Scientist: Which surface does this minibinder cover on the PH domain of human spermatogenesis-associated protein 13?

The target sequence is ELIHSGELTKITKQGKSQQRTFFLFDHQLVSCKKDLLRRDMLYYKGRLDMDEMELVDLGDGRDKDCNLSVKNAFKLVSRTTDEVYLFCAKKQEDKARWLQACADERR

The starting binder is SQAARDRRIIRLARRIFRRILRSKLSPVEKLVALQRLIIRLASSRSKRVQRLADRLQRMANRRFGLPQHSDWGPGAAAPDD

Backbone model:
């Protein structure tokens, strides 16, 4: 069951920004990349098991994990590997929707 | 059983994958259809079905000359295409 979808910027450990379309399902977050020319086409890029993730809300500012200033950001932290996955939304409203959607998946 | 349902889903998905590849659709249309199938499989709660999505994406990438980069897991640090 699809809970929420939208665009987020994924920040890699190296500090690179990657634009992705994400789909939040029951138990799964799916990452897709839009085709450069056909923007209605998506390529599957990977998935995260939401059952092992802790959601961490972030304030704007310096983030220690990527050593960069971030805005409208949140993290997913794996309970099993301690891997940190950093996401930034374009607008605060978008971030708020993602936080609510993740809370809804948690119920 | 869940294992029986998973095996049926996997068999069907592999059949659909091959049918799309053998079709007379254009390369772009084939990619659209394949990505829809793969994303649906990736959304499953079943680990076995999820792994099929990963395998099918790797096969499609080879077939259509696409980068093998994935966002998370082995090779996640590789450059975005």
């Amino acid at each position: 069951e699809l809970i929420h979808s939208g665009e987020l910027t994924k920040i890699t450990k190296q500090g690179k920004s990657q634009q992705r379309t994400f789909f939040l399902f029951d138990h799964q977050l799916v990452s897709c990349k839009k085709d450069l020319l056909r923007r209605d086409m998506l390529y599957y890029k990977g998935r995260l098991d939401m059952d092992e993730m802790e959601l961490v809300d972030l304030g704007d500012g310096r983030d220690k994990d990527c050593n960069l200033s971030v805005k409208n950001a949140f993290k997913l932290v794996s309970r099993t590997t301690d891997e940190v996955y950093l996401f930034c939304a374009k607008k605060q409203e978008d971030k708020a929707r993602w936080l609510q959607a993740c809370a809804d998946e948690r119920r | 059983s869940q294992a029986a349902r998973d095996r049926r889903i996997i068999r069907l998905a592999r059949r659909i994958f091959r049918r799309i590849l053998r079709s007379k659709l254009s390369p772009v249309e084939k990619l659209v259809a394949l990505q829809r199938l793969i994303i649906r499989l990736a959304s499953s709660r079943s680990k076995r079905v999820q792994r099929l999505a990963d395998r099918l994406q790797r096969m499609a990438n080879r077939r259509f000359g696409l980068p093998q980069h994935s966002d998370w897991g082995p090779g996640a640090a590789a450059p975005d295409d």

Colleague: Mostly β-strands and their adjoining loops. The binder's second and third helices lie against the target stretch from M41 to D49, while its tail reaches target K10, R20 and F22. Structures and outcomes alike are computer predictions, with binding judged from the modelled interface rather than measured.

Scientist: Each variant is compared with the running best, initially the starting binder. Rate Q50N as positive, negative or null for affinity.

Colleague: Positive, the prediction says. Binder Q50, in the third helix, hydrogen-bonds to target R47 and rests against it. Asparagine stays against R47 but bonds to target Q28 instead, so a shorter neutral amide may fit this spot better. Q50N is carried forward.

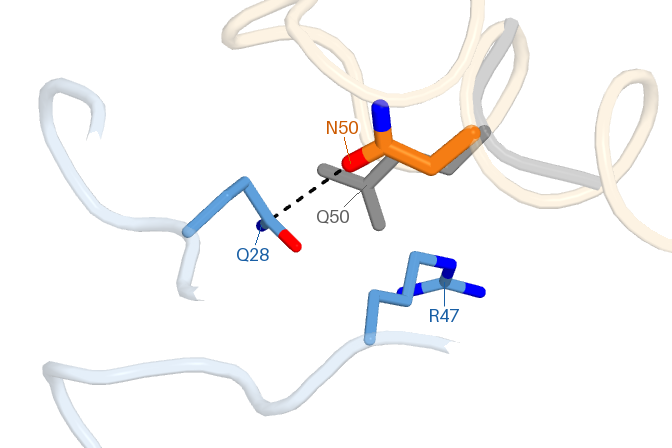
Q50N beside target Q28 and R47, with the old side chain in gray, the new one in orange and target residues in blue. Each close-up shows one of several predicted models, with close polar atoms joined by dashes; the discussion ignores those that don't recur across predictions.

Scientist: Say whether Q35Y hurts or helps binding.

Colleague: It hurts predicted binding badly. Binder Q35, in the second helix, lies against target L42 and Y43 and hydrogen-bonds to the backbone of Y44. With tyrosine, the binder cannot be placed reliably. The rigid ring probably cannot reproduce the amide's bond to the strand.

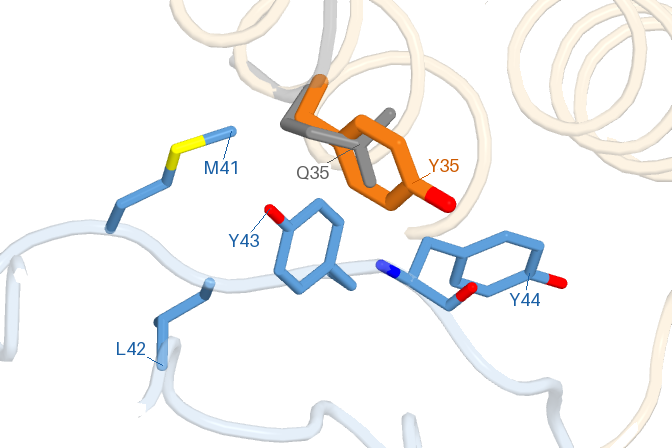
Q35Y overlaid on the earlier design's pose, with target M41, L42, Y43 and Y44.

Scientist: Does Q35L leave affinity intact?

Colleague: No, predicted affinity drops sharply, and there is no dependable bound structure to inspect. Leucine could in principle suit target L42 and Y43, but its side chain cannot hydrogen-bond to the Y44 backbone, which may be part of the cost.

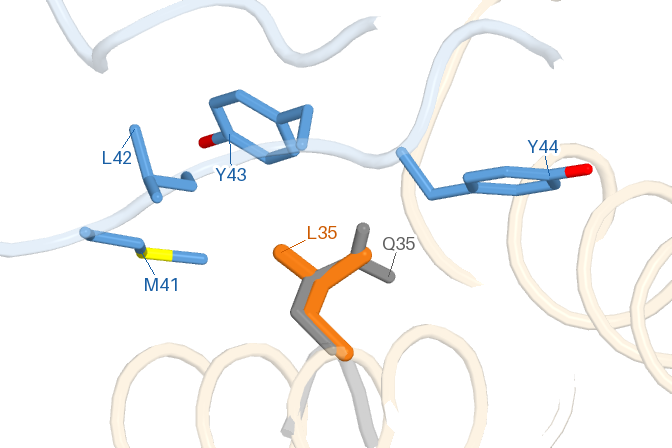
Q35L overlaid on the earlier design's pose, with target M41, L42, Y43 and Y44.

Scientist: Might R45A make this a weaker binder?

Colleague: Not weaker, just about equivalent in the prediction. Binder R45, in the loop between the second and third helices, leans on target D26 and H27, whereas alanine only grazes H27. Elsewhere, salt bridges appear from binder D71 to target K10 and from binder D80 to target R20 and K45. Either the arginine adds little or these offset its loss. The running best keeps R45.

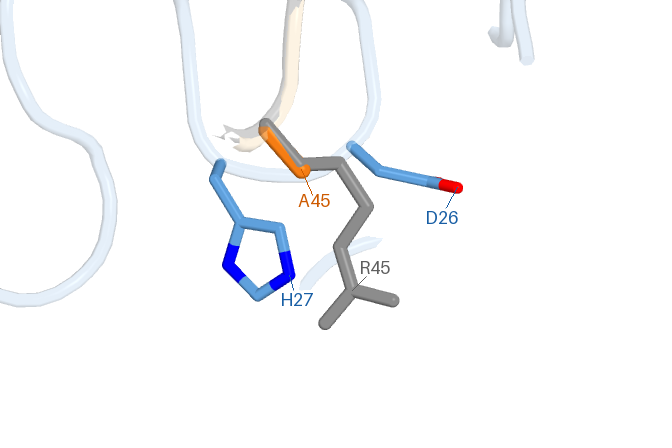
R45A beside target D26 and H27.

Scientist: Predict the direction in which S43G shifts affinity.

Colleague: Upward; affinity is expected to rise. Binder S43, at the end of the second helix, sits against target F25. Glycine only brushes F25, D26, Q28 and V30, but binder I39 now meets target L42, and binder N50 settles against Q28. Binder R45 eases away from D26. Removing the side chain may let the neighbouring helices seat better. S43G joins Q50N in the running best.

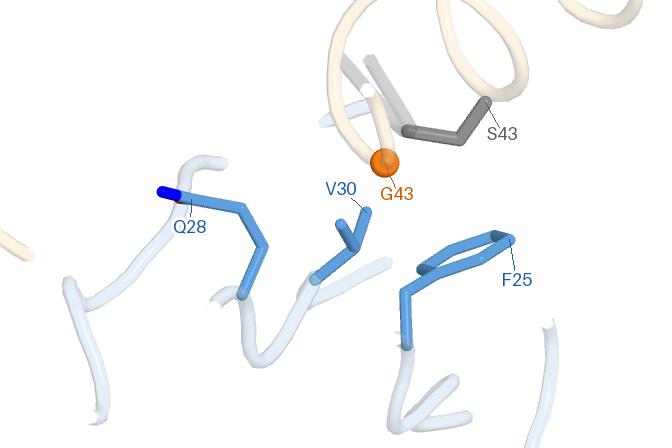
S43G beside target F25, Q28 and V30.

Scientist: Is Q35R positive, negative or null for affinity?

Colleague: Strongly negative, as modelled. Arginine retains glutamine's contact with target Y43 but loses both L42 and the bond to the Y44 backbone. It can donate hydrogen bonds, so polarity alone seems insufficient without a suitable length and shape.

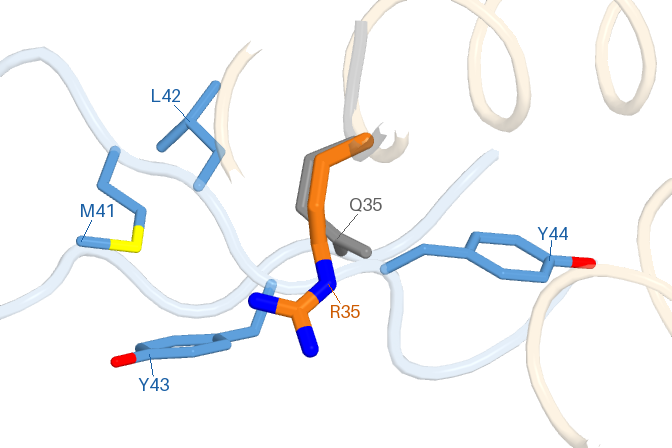
Q35R beside target M41, L42, Y43 and Y44.

Scientist: Does D71F help or hurt binding?

Colleague: It is predicted to hurt a great deal. Binder D71, in the tail, forms salt bridges with target K10 and R20, a hydrogen bond with S31 and a backbone-to-backbone bond with K45. With phenylalanine the binder shifts, and the ring merely skims target M41, L42 and Y43. Binder K47 also loses its bridge to target D49, binder H69 its bond to K45, and binder N50 its packing against Q28. A small acid in that basic patch probably helps hold the whole arrangement.

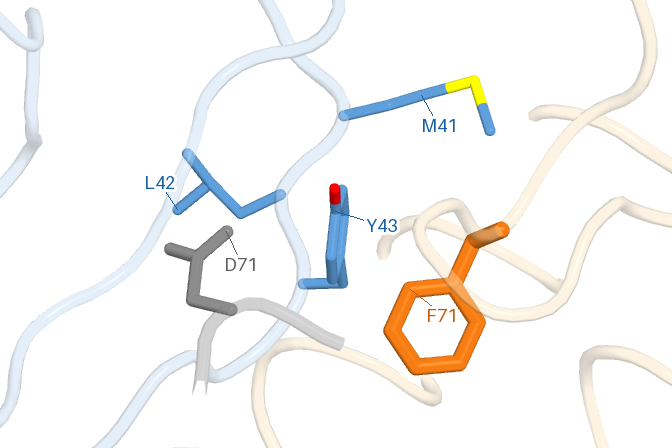
D71F with the earlier binder overlaid on the variant's pose, beside target M41, L42 and Y43.

Scientist: Is affinity preserved with A53R?

Colleague: No, computed affinity falls steeply. Binder A53, in the third helix, makes only glancing contact with target Y44, and the arginine variant has no trustworthy placement. My inference is that alanine occupies a space too tight for a long, charged side chain.

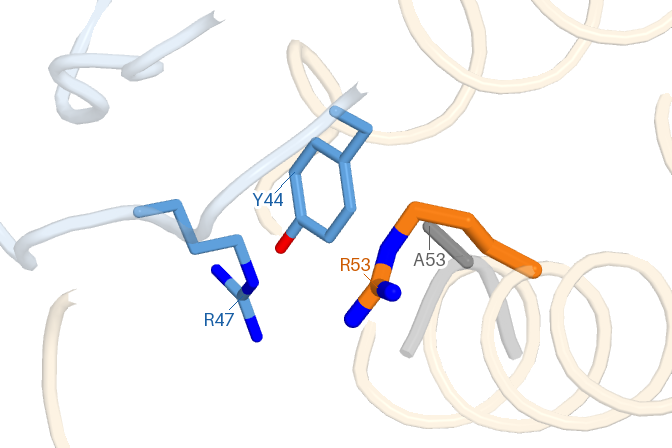
A53R beside target Y44 and R47.

Scientist: Can you tell me whether A42Q weakens the binder?

Colleague: Yes, it gives a much weaker binder in the prediction. Binder A42, in the second helix, nestles against target V30 and Y44. Glutamine yields no credible bound arrangement. A methyl group suits close packing against these side chains, and a larger polar group would plausibly push the helix away.

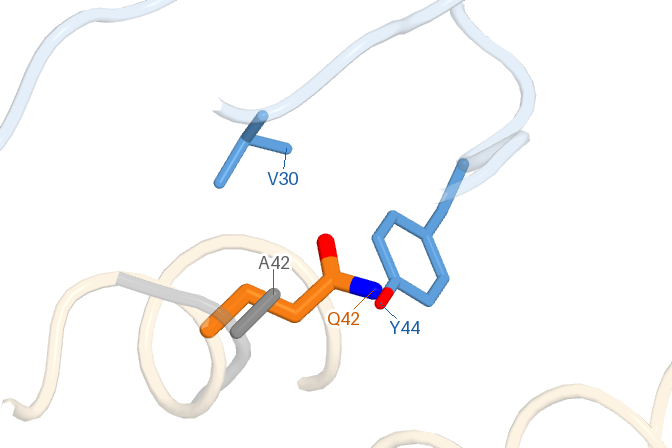
A42Q overlaid on the earlier design's pose, with target V30 and Y44.

Scientist: Which way does Q35M move affinity?

Colleague: Downward in the prediction, though less than the earlier swaps here. Methionine is unbranched like glutamine and preserves the packing against target L42 and Y43, but the bond to the Y44 backbone is gone. That suggests the hydrogen bond has value beyond the packing.

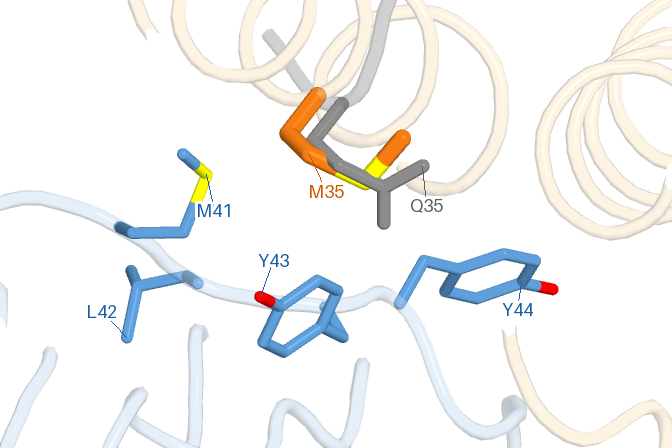
Q35M beside target M41, L42, Y43 and Y44.

Scientist: How do you rate D54Y for affinity?

Colleague: Negative, by a large predicted margin. Binder D54, in the third helix, hydrogen-bonds to target Y44 and forms a salt bridge with R47. Tyrosine does neither and hardly reaches Y44, while binder N50 loses its packing against target Q28. A compact carboxylate appears to serve both partners as a bulky neutral ring cannot.

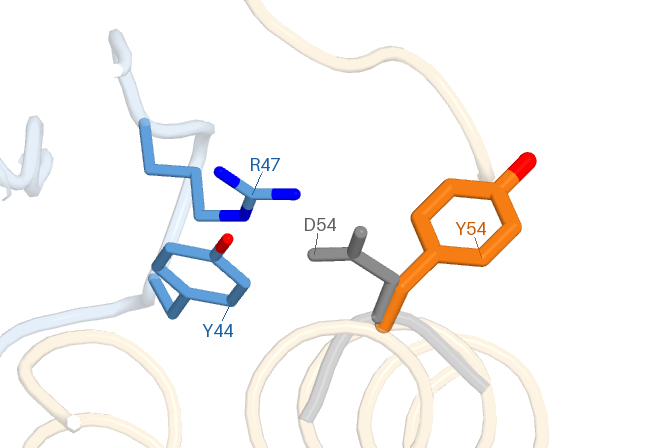
D54Y beside target Y44 and R47.

Scientist: Say whether R45V helps or hurts.

Colleague: Neither, as computed. In the running best, binder R45 only lightly touches target D26 and H27. Valine sits more firmly against H27 without evident benefit. Together with the alanine variant, this suggests a tolerant loop position. R45 stays.

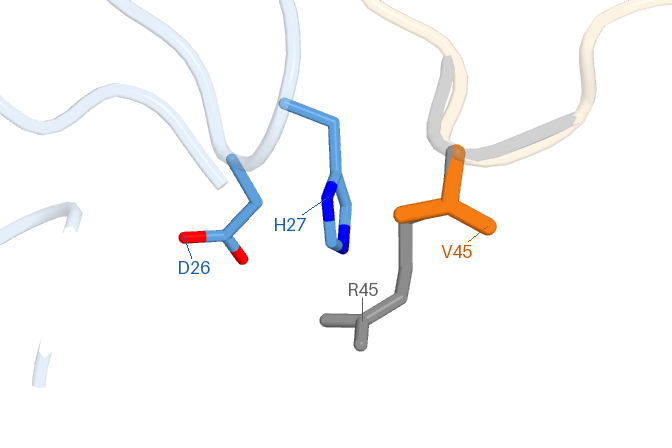
R45V beside target D26 and H27.

Scientist: Does Q35V leave affinity where it is?

Colleague: No, predicted affinity drops. Valine still lies against target L42 and Y43, but it cannot make glutamine's bond to the Y44 backbone, and binder I39 loses contact with L42. As with methionine, hydrophobic packing seems an incomplete substitute. The contacts don't explain why leucine fares worse than either.

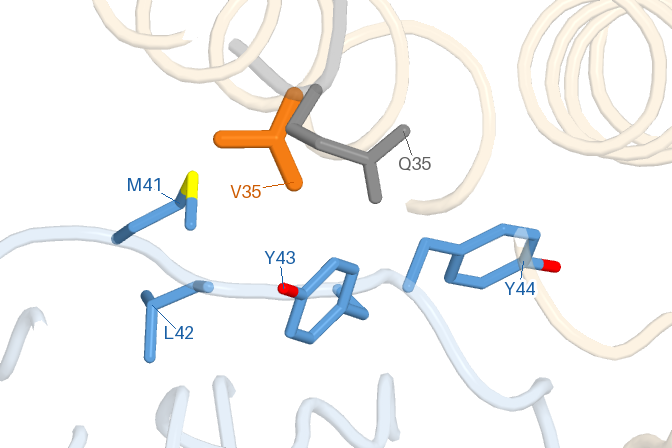
Q35V beside target M41, L42, Y43 and Y44.

Scientist: I wonder whether W72T makes the binder weaker.

Colleague: Not weaker; predicted binding is about the same. Binder W72, in the tail, spreads across target K10, F22, S31, G46, R47, L48, Y85 and F87, and threonine keeps only L48. Binder D80 gains a salt bridge with target K33, while binder D71 loses its packing against K10. The contacts don't readily explain why shedding so much costs so little. The running best retains W72.

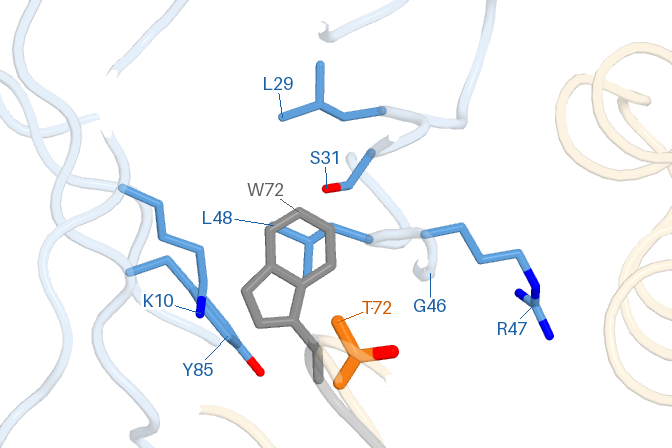
W72T beside target K10, L29, S31, G46, R47, L48 and Y85.

Scientist: In which direction does Q57S shift affinity?

Colleague: Upward, according to the prediction. At this third-helix position, both glutamine and serine rest against target Y44. Elsewhere, binder R45 regains its packing against target D26, and binder D80 forms a salt bridge with target K33. A smaller side chain may accommodate Y44 more easily, though the local contacts don't settle the cause. Q57S is carried forward.

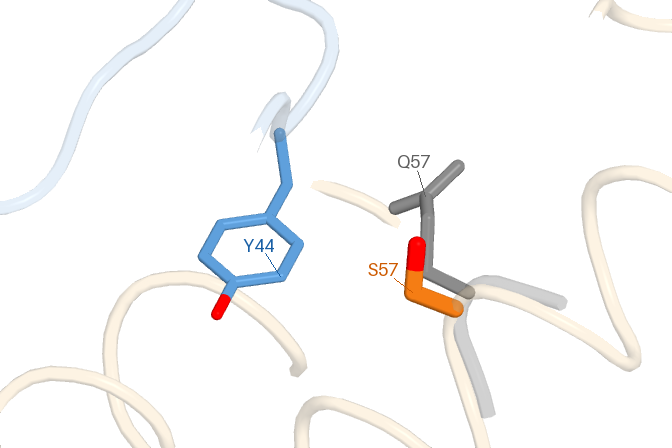
Q57S beside target Y44.

Scientist: Rate N50D as positive, negative or null.

Colleague: Negative, with a large predicted loss. Aspartate keeps asparagine's hydrogen bond to target Q28 and its contact with R47, and even adds a salt bridge to R47, though it no longer packs against Q28. Those contacts hardly account for the result. Possibly another negative charge is costly near target D49 and binder D54, or loses too much by leaving water.

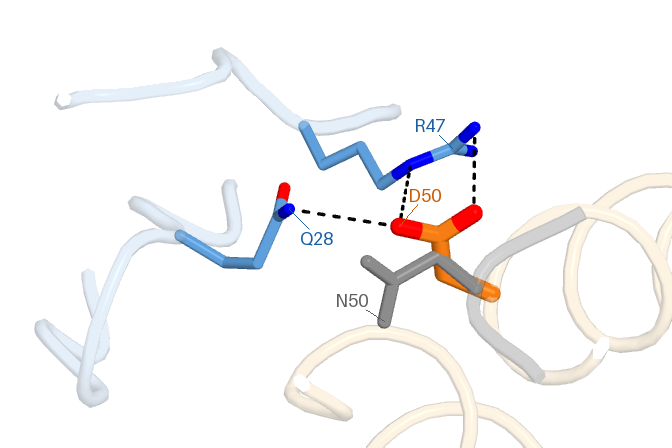
N50D beside target Q28 and R47.

Scientist: Does K47H leave affinity intact?

Colleague: Yes, predicted affinity is essentially intact. Binder K47, early in the third helix, forms salt bridges with target D49 and D51, whereas histidine just grazes D49. Such bridges may add little when water competes for the charges. The running best keeps K47.

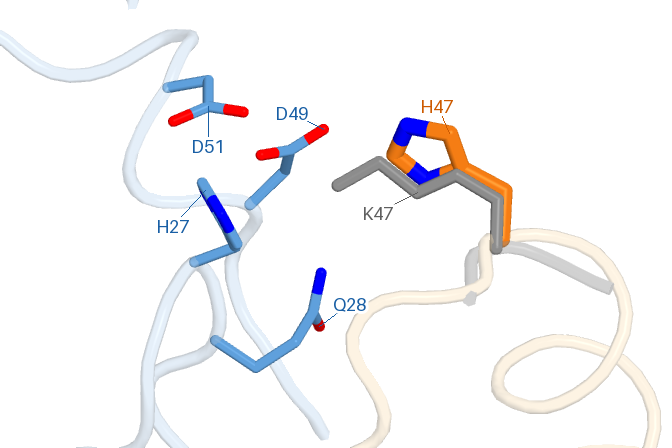
K47H beside target H27, Q28, D49 and D51.

Scientist: Which design comes out best overall?

Colleague: The one combining S43G, Q50N and Q57S. Its predicted binding is far better than the starting binder's, and its interface is modelled with confidence.

Its sequence is SQAARDRRIIRLARRIFRRILRSKLSPVEKLVALQRLIIRLAGSRSKRVNRLADRLSRMANRRFGLPQHSDWGPGAAAPDD

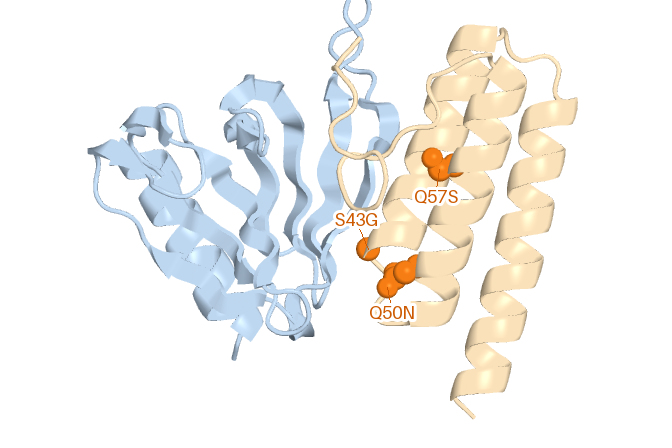
The whole final complex, with the target in pale blue, the binder in pale orange and the changes S43G, Q50N and Q57S as orange spheres.

Scientist: What does this target want from a binder?

Colleague: The predictions favor a close fit around target Y44, supported by well-placed polar groups. Binder position 35 does best with glutamine, which both packs against the strand and bonds to its backbone. Aspartate suits binder position 54, facing target Y44 and R47, and position 71, facing target K10 and R20, although each is compared only with an aromatic replacement. At binder position 50, the preference is for short, neutral asparagine.

Small residues are favored along the binder's helices, with alanine at 42 and 53, glycine at 43 and serine at 57. Binder positions 45, 47 and 72 tolerate the swaps tried, so extensive contact need not make a residue essential. For predicted affinity, the things to avoid are long side chains at 42 or 53, aromatic rings at 54 or 71, a negative charge at 50, and giving up the hydrogen bond from binder Q35 to the target's backbone.